The target is excinuclease ABC subunit C from the Bacteroidota/Chlorobiota group, or possibly one domain of it.

Target sequence, whose residues carry no prefix: MNYFTYIIQSESTEKLYIGQTNNIQNRLLQHNSDISLSTKNKGPWKILFVKGFESRTEAILPEKKLKAFKNKQRILRWIELNSP

Starting antibody Fv, with heavy (H:) and light (L:) chains each numbered sequentially: VH: QVQLQQSDAELVKPGASVKISCKASGYTFSFNSMHWAKQKPEQGLEWIGYILPLVDEIKYNEKFKGKATLTADKSSSTAYMQLNSLTSEDSAVYFCKRYLFRHWGQGTTLTVSS VL: DIQMTQSPASLSVSVGETVTITCRASENINKWLAWYQQKQGKSPQLLVYAASLLKDGVPSRFSGSGSGTQYSLKINSLQSEDFGSYYCQHSKSFRLTFGGGTRLEIK

Predicted starting complex, target first:
Amino acid sequence: MNYFTYIIQSESTEKLYIGQTNNIQNRLLQHNSDISLSTKNKGPWKILFVKGFESRTEAILPEKKLKAFKNKQRILRWIELNSP
Amino acid sequence: QVQLQQSDAELVKPGASVKISCKASGYTFSFNSMHWAKQKPEQGLEWIGYILPLVDEIKYNEKFKGKATLTADKSSSTAYMQLNSLTSEDSAVYFCKRYLFRHWGQGTTLTVSS
Amino acid sequence: DIQMTQSPASLSVSVGETVTITCRASENINKWLAWYQQKQGKSPQLLVYAASLLKDGVPSRFSGSGSGTQYSLKINSLQSEDFGSYYCQHSKSFRLTFGGGTRLEIK
């Protein structure tokens, strides 16, 4: 049972969206089919970062930190430092 | 350590097809899109397309539609690019690279000669 | 697709000089820009990402700047190991494009 923190980029607007999920494949499909209100009409979306965790609590911490940045360059720096 | 290991150089005749491989290690292959680029001698880099293995999403540069076919094998963490109907214009070094601005393969030289 | 126009195409300079390479995008790419160095026979190596963030391990004599459609890579106090080709690349979308390149030759 895996939980994921993810960052996606809108191809149409270049804006970032940060989320967490227990099913990254389904969540990406939802974003790209305009079902999610938070990303509706801003697709298509492309993955920049995904990291799995054992619990939702662990996945929420990076999500909250990333959302608090409110700055694309800080997010991209974080991705560089936290990706293999 | 992340590595993108590409297949060896190829020498082929016009009209043939070739399949170039890019084996990824050191990261979760299926979550990252794999991009391909072409570099002719003494020329710049030209984007070919990408594949995102997680959902089998594939996009091509219009110039390479019909020329290139991208596939991926998640079980072996290997991306492939097949080039069809080869001509001398296809002679180049081909690179795989990880999206965003990350790792590059070492390049695969393709020589098409009669 | 977004066109990347890079200049100059080539440059011949001496060790110790300061070099500036520019890249113009055909539309606003909002700092979604990387700079690469490529030695002959090798793959490109990342220098700068997000227009101005230096990749860890790259010497501080390299710096990137710019916004909107105009971007620059600056090399202060050029060293002999800095010769080679330099490319910009946008990543505003997954449909990447590269600048035409700058060949930097050391006198």

All structures and binding outcomes here are computational predictions, and none comes from an assay.

Should L:A50L/L:F94G bind better or worse than the starting design? L:Ala50 rests against the target's Leu76 and hydrogen-bonds to Gln73 through its backbone, while L:Phe94 lies against Lys46.

It is predicted to bind far worse, so the starting design remains the template, the best design so far and the basis for the next round. No reliable bound structure emerges. Leucine may crowd the helix carrying Leu76, or glycine may cost CDR-L3 both packing and rigidity.

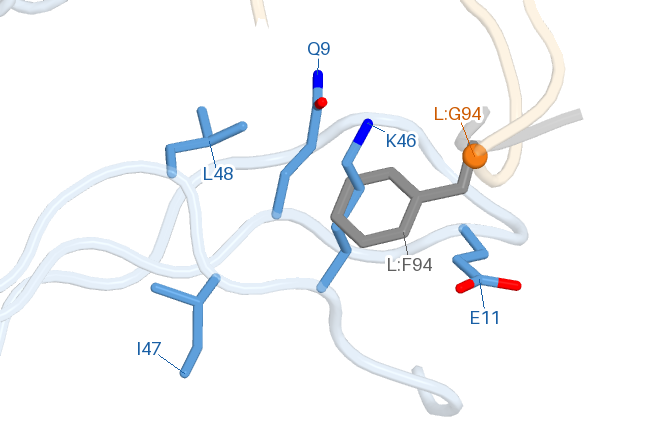
L:F94G near target Gln9, Glu11 and Lys46, with the old side chain in gray, the new residue in orange and target residues in blue. In every panel, a dashed line is a polar contact in that particular model; a bond that most other predictions lack is treated as absent in the text.

Could H:L52W/H:L54Y/L:K55H change the strength of the interaction? In CDR-H2, H:Leu52 grazes Leu28 and Ile47, and H:Leu54 sits against Ile24 and Gln25. In CDR-L2, L:Lys55 forms a salt bridge with Glu80.

Yes, it is expected to weaken it greatly. The variant has no dependable placement on the target. Two large rings might overfill the space around CDR-H2, and a mostly neutral histidine is a poor partner for a salt bridge.

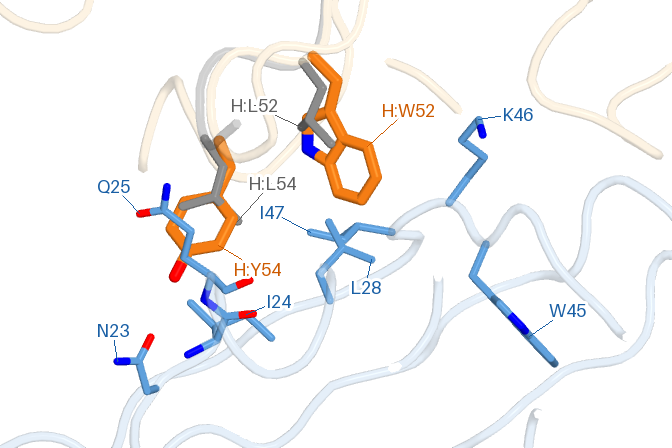
H:L52W/H:L54Y laid onto the template's pose, near target Ile24, Gln25, Leu28 and Ile47.

What is the binding consequence of H:L54H/L:N30F? H:Leu54 meets the helical residues Ile24 and Gln25. L:Asn30, in CDR-L1, touches and hydrogen-bonds to Glu14, and its backbone bonds to Lys72.

Predicted binding is sharply reduced, and the new contacts cannot be assigned. Phenylalanine cannot supply asparagine's side-chain hydrogen bond, and histidine makes a hydrophobic contact more polar. Either substitution could be responsible.

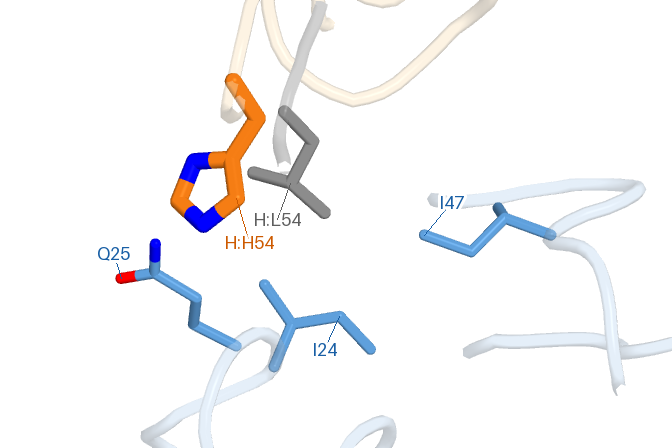
H:L54H beside target Ile24, Gln25 and Ile47.

Does L:K92R leave binding better or worse than the template's? L:Lys92, in CDR-L3, lies against Glu14 and makes a backbone hydrogen bond to Gln9.

Better, by prediction, and this variant becomes the template. L:Arg92 keeps both contacts and adds hydrogen bonds to the backbone of Glu11 and Ser12. Since the charge is unchanged, the gain probably comes from the guanidinium group, whose spread of donors suits the carbonyls of this target loop.

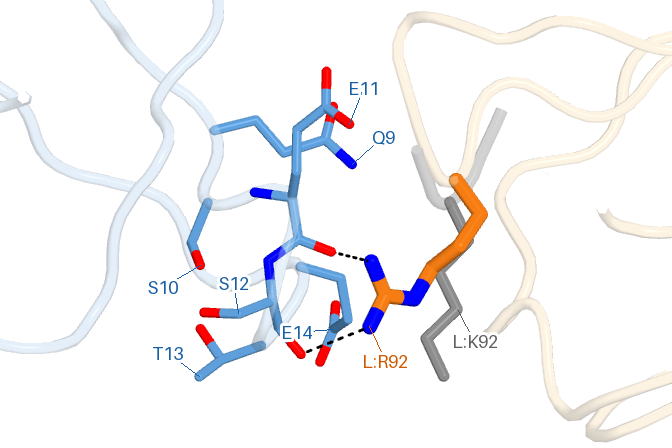
L:K92R beside the target stretch from Gln9 to Glu14.

Is L:W32S/L:L53S/L:R92E a good or a bad idea for binding? L:Trp32, in CDR-L1, contacts Gln9, Glu14, Leu16, Leu48, Lys72 and Leu76, and hydrogen-bonds to Glu14. L:Leu53 leans on Gln73 and Arg77, while L:Arg92 holds Gln9, Glu11, Ser12 and Glu14.

A bad idea: computed binding drops steeply, leaving no trustworthy complex. The serines probably strip away much of the packing, and glutamate puts a negative charge near Glu11 and Glu14. This round cannot separate those effects.

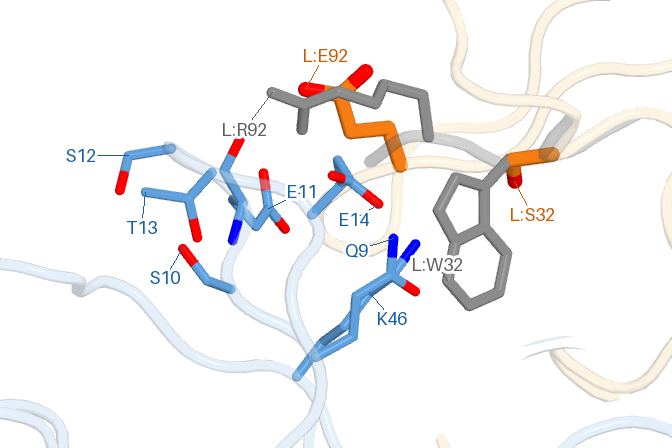
L:W32S/L:R92E superimposed on the template's pose, with target Gln9, Glu11, Ser12 and Glu14.

What should H:L100Y/L:L53T/L:S93H do to complex formation? H:Leu100, in CDR-H3, touches Leu48, and L:Leu53 touches Gln73 and Arg77. L:Ser93 sits against Glu11, with a backbone hydrogen bond to Lys46.

Complex formation is predicted to be strongly disfavoured. With no clear bound arrangement, the explanation is tentative: tyrosine and histidine may be too bulky for their sites, and threonine may cover the target helix less well than leucine.

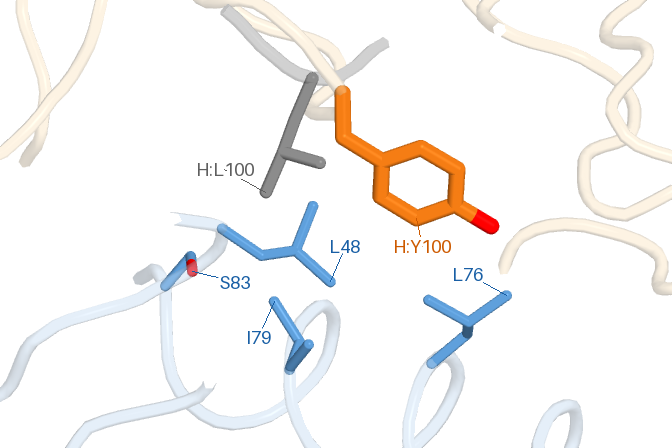
H:L100Y with target Leu48, Leu76, Ile79 and Ser83.

Should H:F31I/H:Y99V/L:L54Y bind better or worse than the template? H:Phe31, in CDR-H1, covers a hydrophobic patch of Phe4, Ile24 and Val50. H:Tyr99 rests on Leu48, and L:Leu54 only brushes Arg77.

It is expected to bind far worse, and no convincing pose is found. Exchanging two aromatic rings for shorter, branched side chains plausibly leaves hydrophobic surface uncovered, although the new light-chain tyrosine could also contribute.

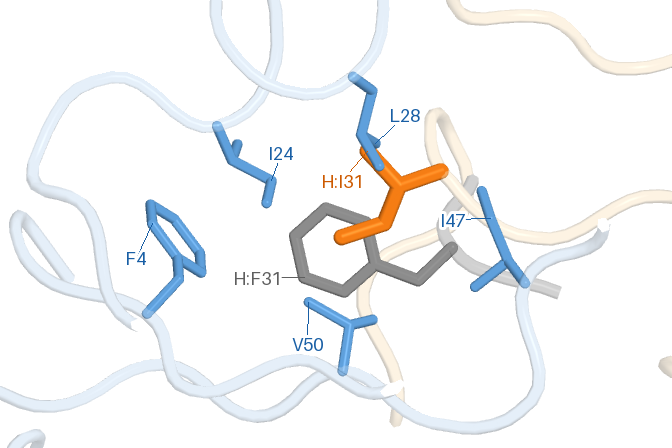
H:F31I near target Phe4, Ile24 and Val50.

Could H:Y27R/H:F31L/L:L53I alter the interaction? H:Tyr27 lies against the terminal Pro84, H:Phe31 against Phe4, Ile24 and Val50, and L:Leu53 against Gln73 and Arg77.

Yes, the prediction is a much weaker interaction. The structure is too uncertain to show why. Both rounds that replace H:Phe31 with an aliphatic residue fare poorly, which suggests that the ring matters, but each includes other substitutions.

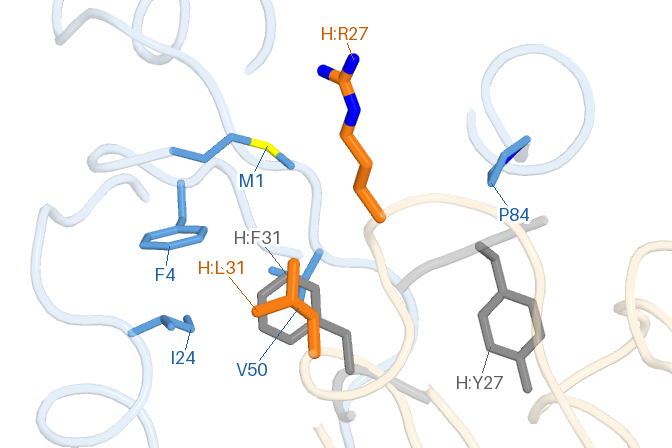
H:Y27R/H:F31L with target Phe4, Ile24, Val50 and Pro84.

How would you summarise the effect of H:S30T/H:Y99F/L:K31S on binding? H:Ser30 has no consistent target contact, H:Tyr99 rests on Leu48, and L:Lys31 just reaches Gln73.

Predicted binding is essentially unaltered, and the template stays. H:Phe99 packs against Lys46 and Leu48, while H:Thr30 and L:Ser31 make no lasting contact. Nearby, L:Asn30 loses its hydrogen bond to Glu14. In this setting the ring of H:Tyr99 seems to serve without its hydroxyl.

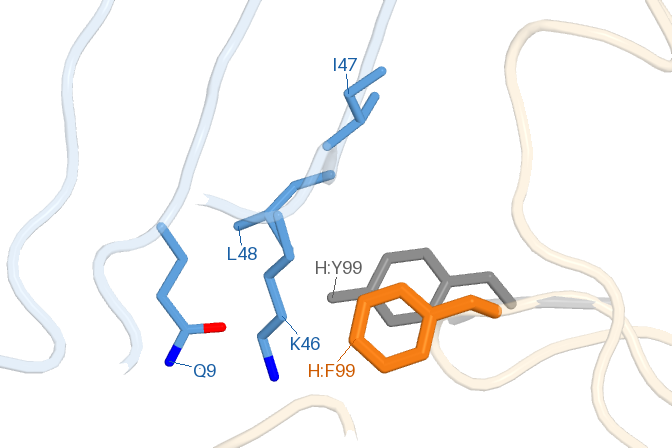
H:Y99F beside target Gln9, Lys46 and Leu48.

Is binding better or worse with H:N32H/H:L52Y? H:Asn32, in CDR-H1, makes no stable contact, and H:Leu52 packs against Ile47 in the current template.

Modelled binding is better, and both substitutions join L:K92R in the template. H:Tyr52 lies against Leu28 and Lys46 and hydrogen-bonds to the backbone of Ile47, while H:His32 skims the strand from Ile47 to Val50. H:Ser33 gains a hydrogen bond to Lys46, and H:His103 takes over from H:Arg98 in bonding to Pro84. H:Leu54 loses touch with Ile24, and L:Ser52 loses its bond to Gln73.

Tyrosine may suit this site because its ring spans helix and strand while its hydroxyl can reach the backbone. Its share of the gain cannot be separated from the histidine's.

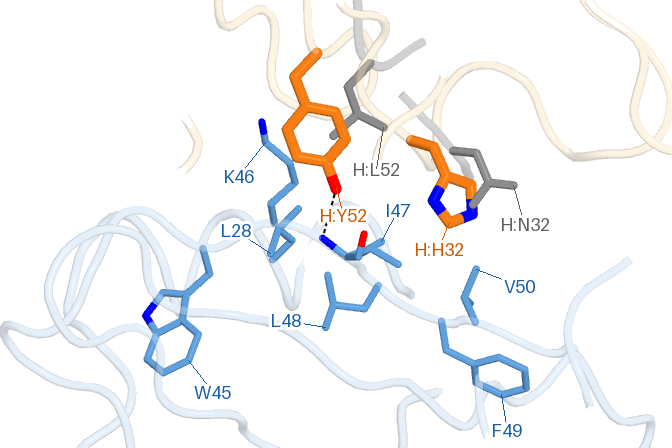
H:N32H/H:L52Y with target Leu28 and the strand from Trp45 to Val50.

Good idea or bad idea: L:N30D/L:Y49R? L:Asn30 hydrogen-bonds to Glu14 and, through its backbone, to Lys72. The framework residue L:Tyr49 lies along Arg77 and Glu80.

A bad idea, with a large fall in predicted binding and no credible pose. Charge repulsion is a possible cause: aspartate would sit beside Glu14, and arginine, though it could pair with Glu80, would also face Arg77.

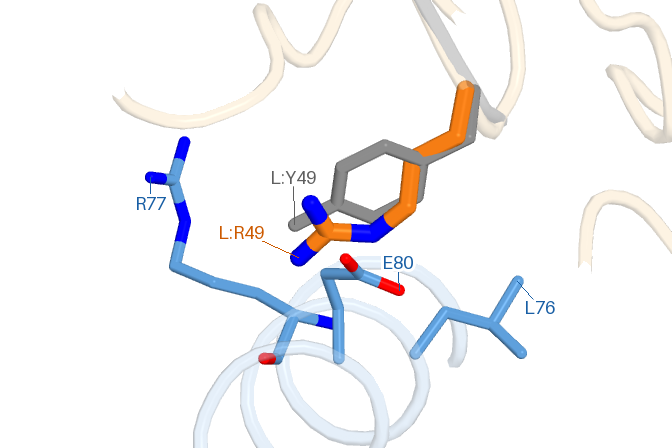
L:Y49R overlaid on the template's pose, beside target Leu76, Arg77 and Glu80.

How should H:L54I/L:N30R/L:K31D affect complex formation? H:Leu54 now touches Gln25 and Leu28, with a backbone hydrogen bond to Gln25. L:Asn30 engages Glu14 and Lys72, and L:Lys31 grazes Gln73.

Complex formation is predicted to be favoured, and all three substitutions enter the template. H:Ile54 and L:Asp31 repeat their predecessors' contacts. L:Arg30 keeps the Glu14 packing and the backbone bond to Lys72, but not the hydrogen bond to Glu14. Elsewhere, H:Tyr99 gains packing against Gln9, L:Ser52 regains its bond to Gln73, and L:Ala50 parts from Leu76.

These contacts do not clearly explain the gain. Longer-range attraction might help, with arginine near Glu14 and aspartate near the helix bearing Lys72 and Arg77.

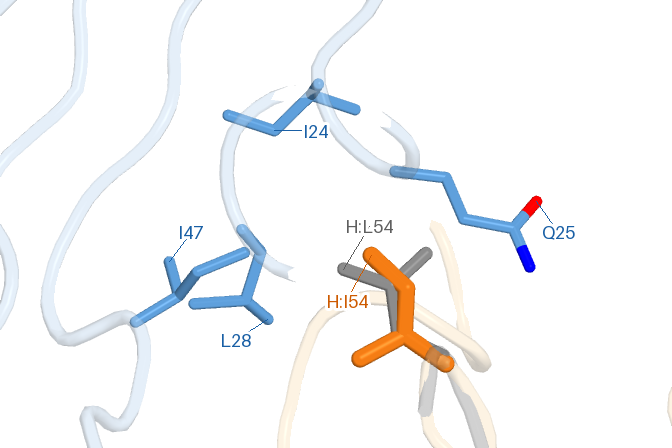
H:L54I with target Ile24, Gln25, Leu28 and Ile47.

Should H:F31H/H:Y52A/L:R30S bind more or less tightly than the template? H:Phe31 covers Ile24 and Val50, H:Tyr52 links Leu28, Lys46 and the Ile47 backbone, and L:Arg30 meets Glu14 and Lys72.

Much less tightly, according to the prediction, which yields no settled complex. Alanine can offer neither tyrosine's ring nor its hydroxyl, and histidine probably suits the hydrophobic patch less well. Serine may also give up packing against Glu14.

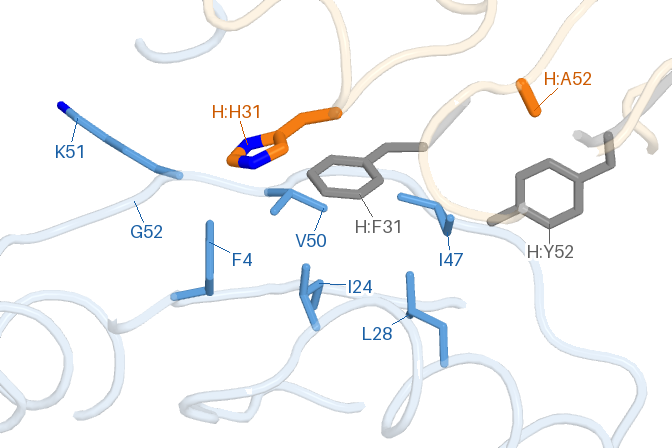
H:F31H/H:Y52A near target Ile24, Leu28, Ile47 and Val50.

Could H:Y52V/H:Y99F shift the strength of the interaction? H:Tyr52 contacts Leu28, Lys46 and Ile47. H:Tyr99 now packs against Gln9, Lys46 and Leu48 and hydrogen-bonds to Gln9.

Yes, it is predicted to weaken it severely. H:Val52 has no persistent contact, and H:Phe99 retains only Leu48. H:Ser33, H:Ile54 and L:Phe94 also lose some packing, although H:Tyr50 and H:Glu57 gain polar contacts with Lys46. Since H:Y99F is tolerated in an earlier round, valine is the likelier cause. Here, however, phenylalanine also removes a hydrogen bond to Gln9, so both may matter.

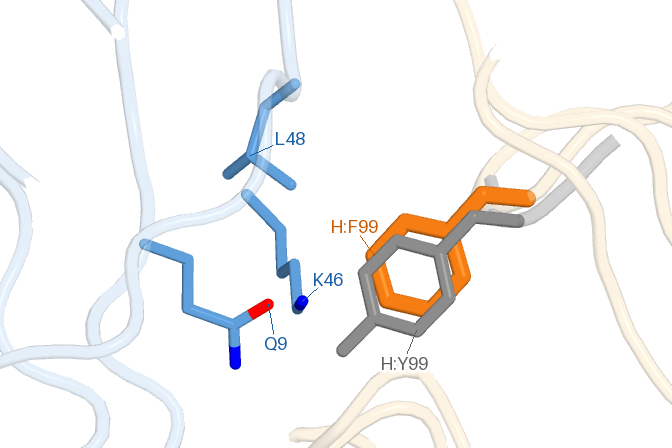
H:Y99F with target Gln9, Lys46 and Leu48.

What does H:H103M/L:Y49D mean for binding? H:His103, in CDR-H3, hydrogen-bonds to the backbone of Pro84, and L:Tyr49 lies along Arg77 and Glu80.

Computed binding is greatly reduced. H:Met103 has no regular contact, and L:Asp49 merely brushes Leu76. L:Trp32 slips off Leu48 and L:Phe94 off Gln9, despite a few new light-chain contacts with Glu14, Leu76 and Arg77. Losing a ring and a hydrogen bond together probably loosens the hold on the target's C-terminal region.

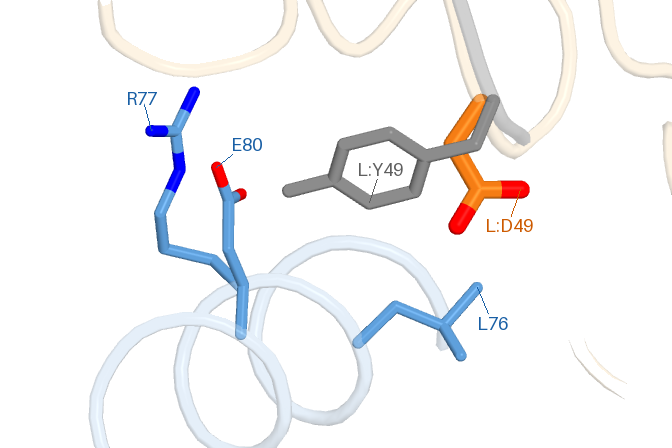
L:Y49D beside target Leu76, Arg77 and Glu80.

The best design overall carries H:N32H/H:L52Y/H:L54I/L:N30R/L:K31D/L:K92R and is predicted to bind far better than the start.

Its sequence: VH: QVQLQQSDAELVKPGASVKISCKASGYTFSFHSMHWAKQKPEQGLEWIGYIYPIVDEIKYNEKFKGKATLTADKSSSTAYMQLNSLTSEDSAVYFCKRYLFRHWGQGTTLTVSS VL: DIQMTQSPASLSVSVGETVTITCRASENIRDWLAWYQQKQGKSPQLLVYAASLLKDGVPSRFSGSGSGTQYSLKINSLQSEDFGSYYCQHSRSFRLTFGGGTRLEIK

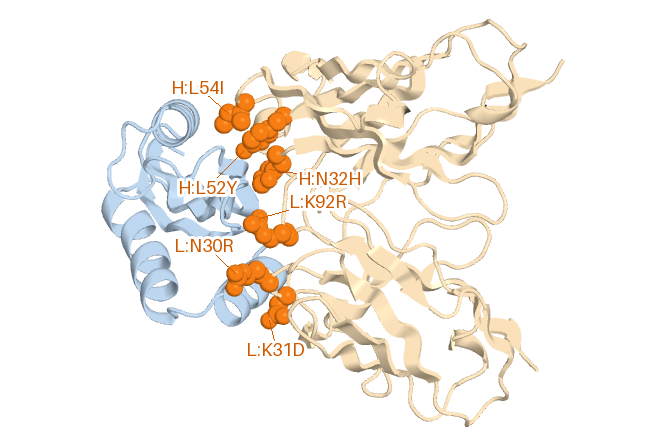
The whole final complex, with the target pale blue, the binder pale orange and the side chains that differ from the start as orange spheres.

The predictions favor a binder that lays aromatic rings across the target's strands and flanking helices. L:Trp32 reaches Leu16, Leu48 and Leu76, L:Tyr49 lines Arg77 and Glu80, and H:Phe31 covers Ile24 and Val50. H:Tyr52, H:Tyr99 and L:Phe94 gather around Lys46, with both tyrosines adding hydrogen bonds. Aliphatic side chains at H:Ile54, H:Leu100 and L:Leu53 complete the packing, and H:His103 bonds to the target's tail.

At the acidic loop from Glu11 to Glu14, the predictions favor positive side chains that can donate hydrogen bonds. L:Arg92 is the only gain traced to a single substitution, and L:Arg30 fits the same charge pattern.

The cautions are less certain, because they come from combined substitutions. The predictions favor keeping the interface rings rather than shrinking them, avoiding extra bulk at L:Ala50, L:Ser93 and H:Leu100, and avoiding acidic side chains directly against Glu14.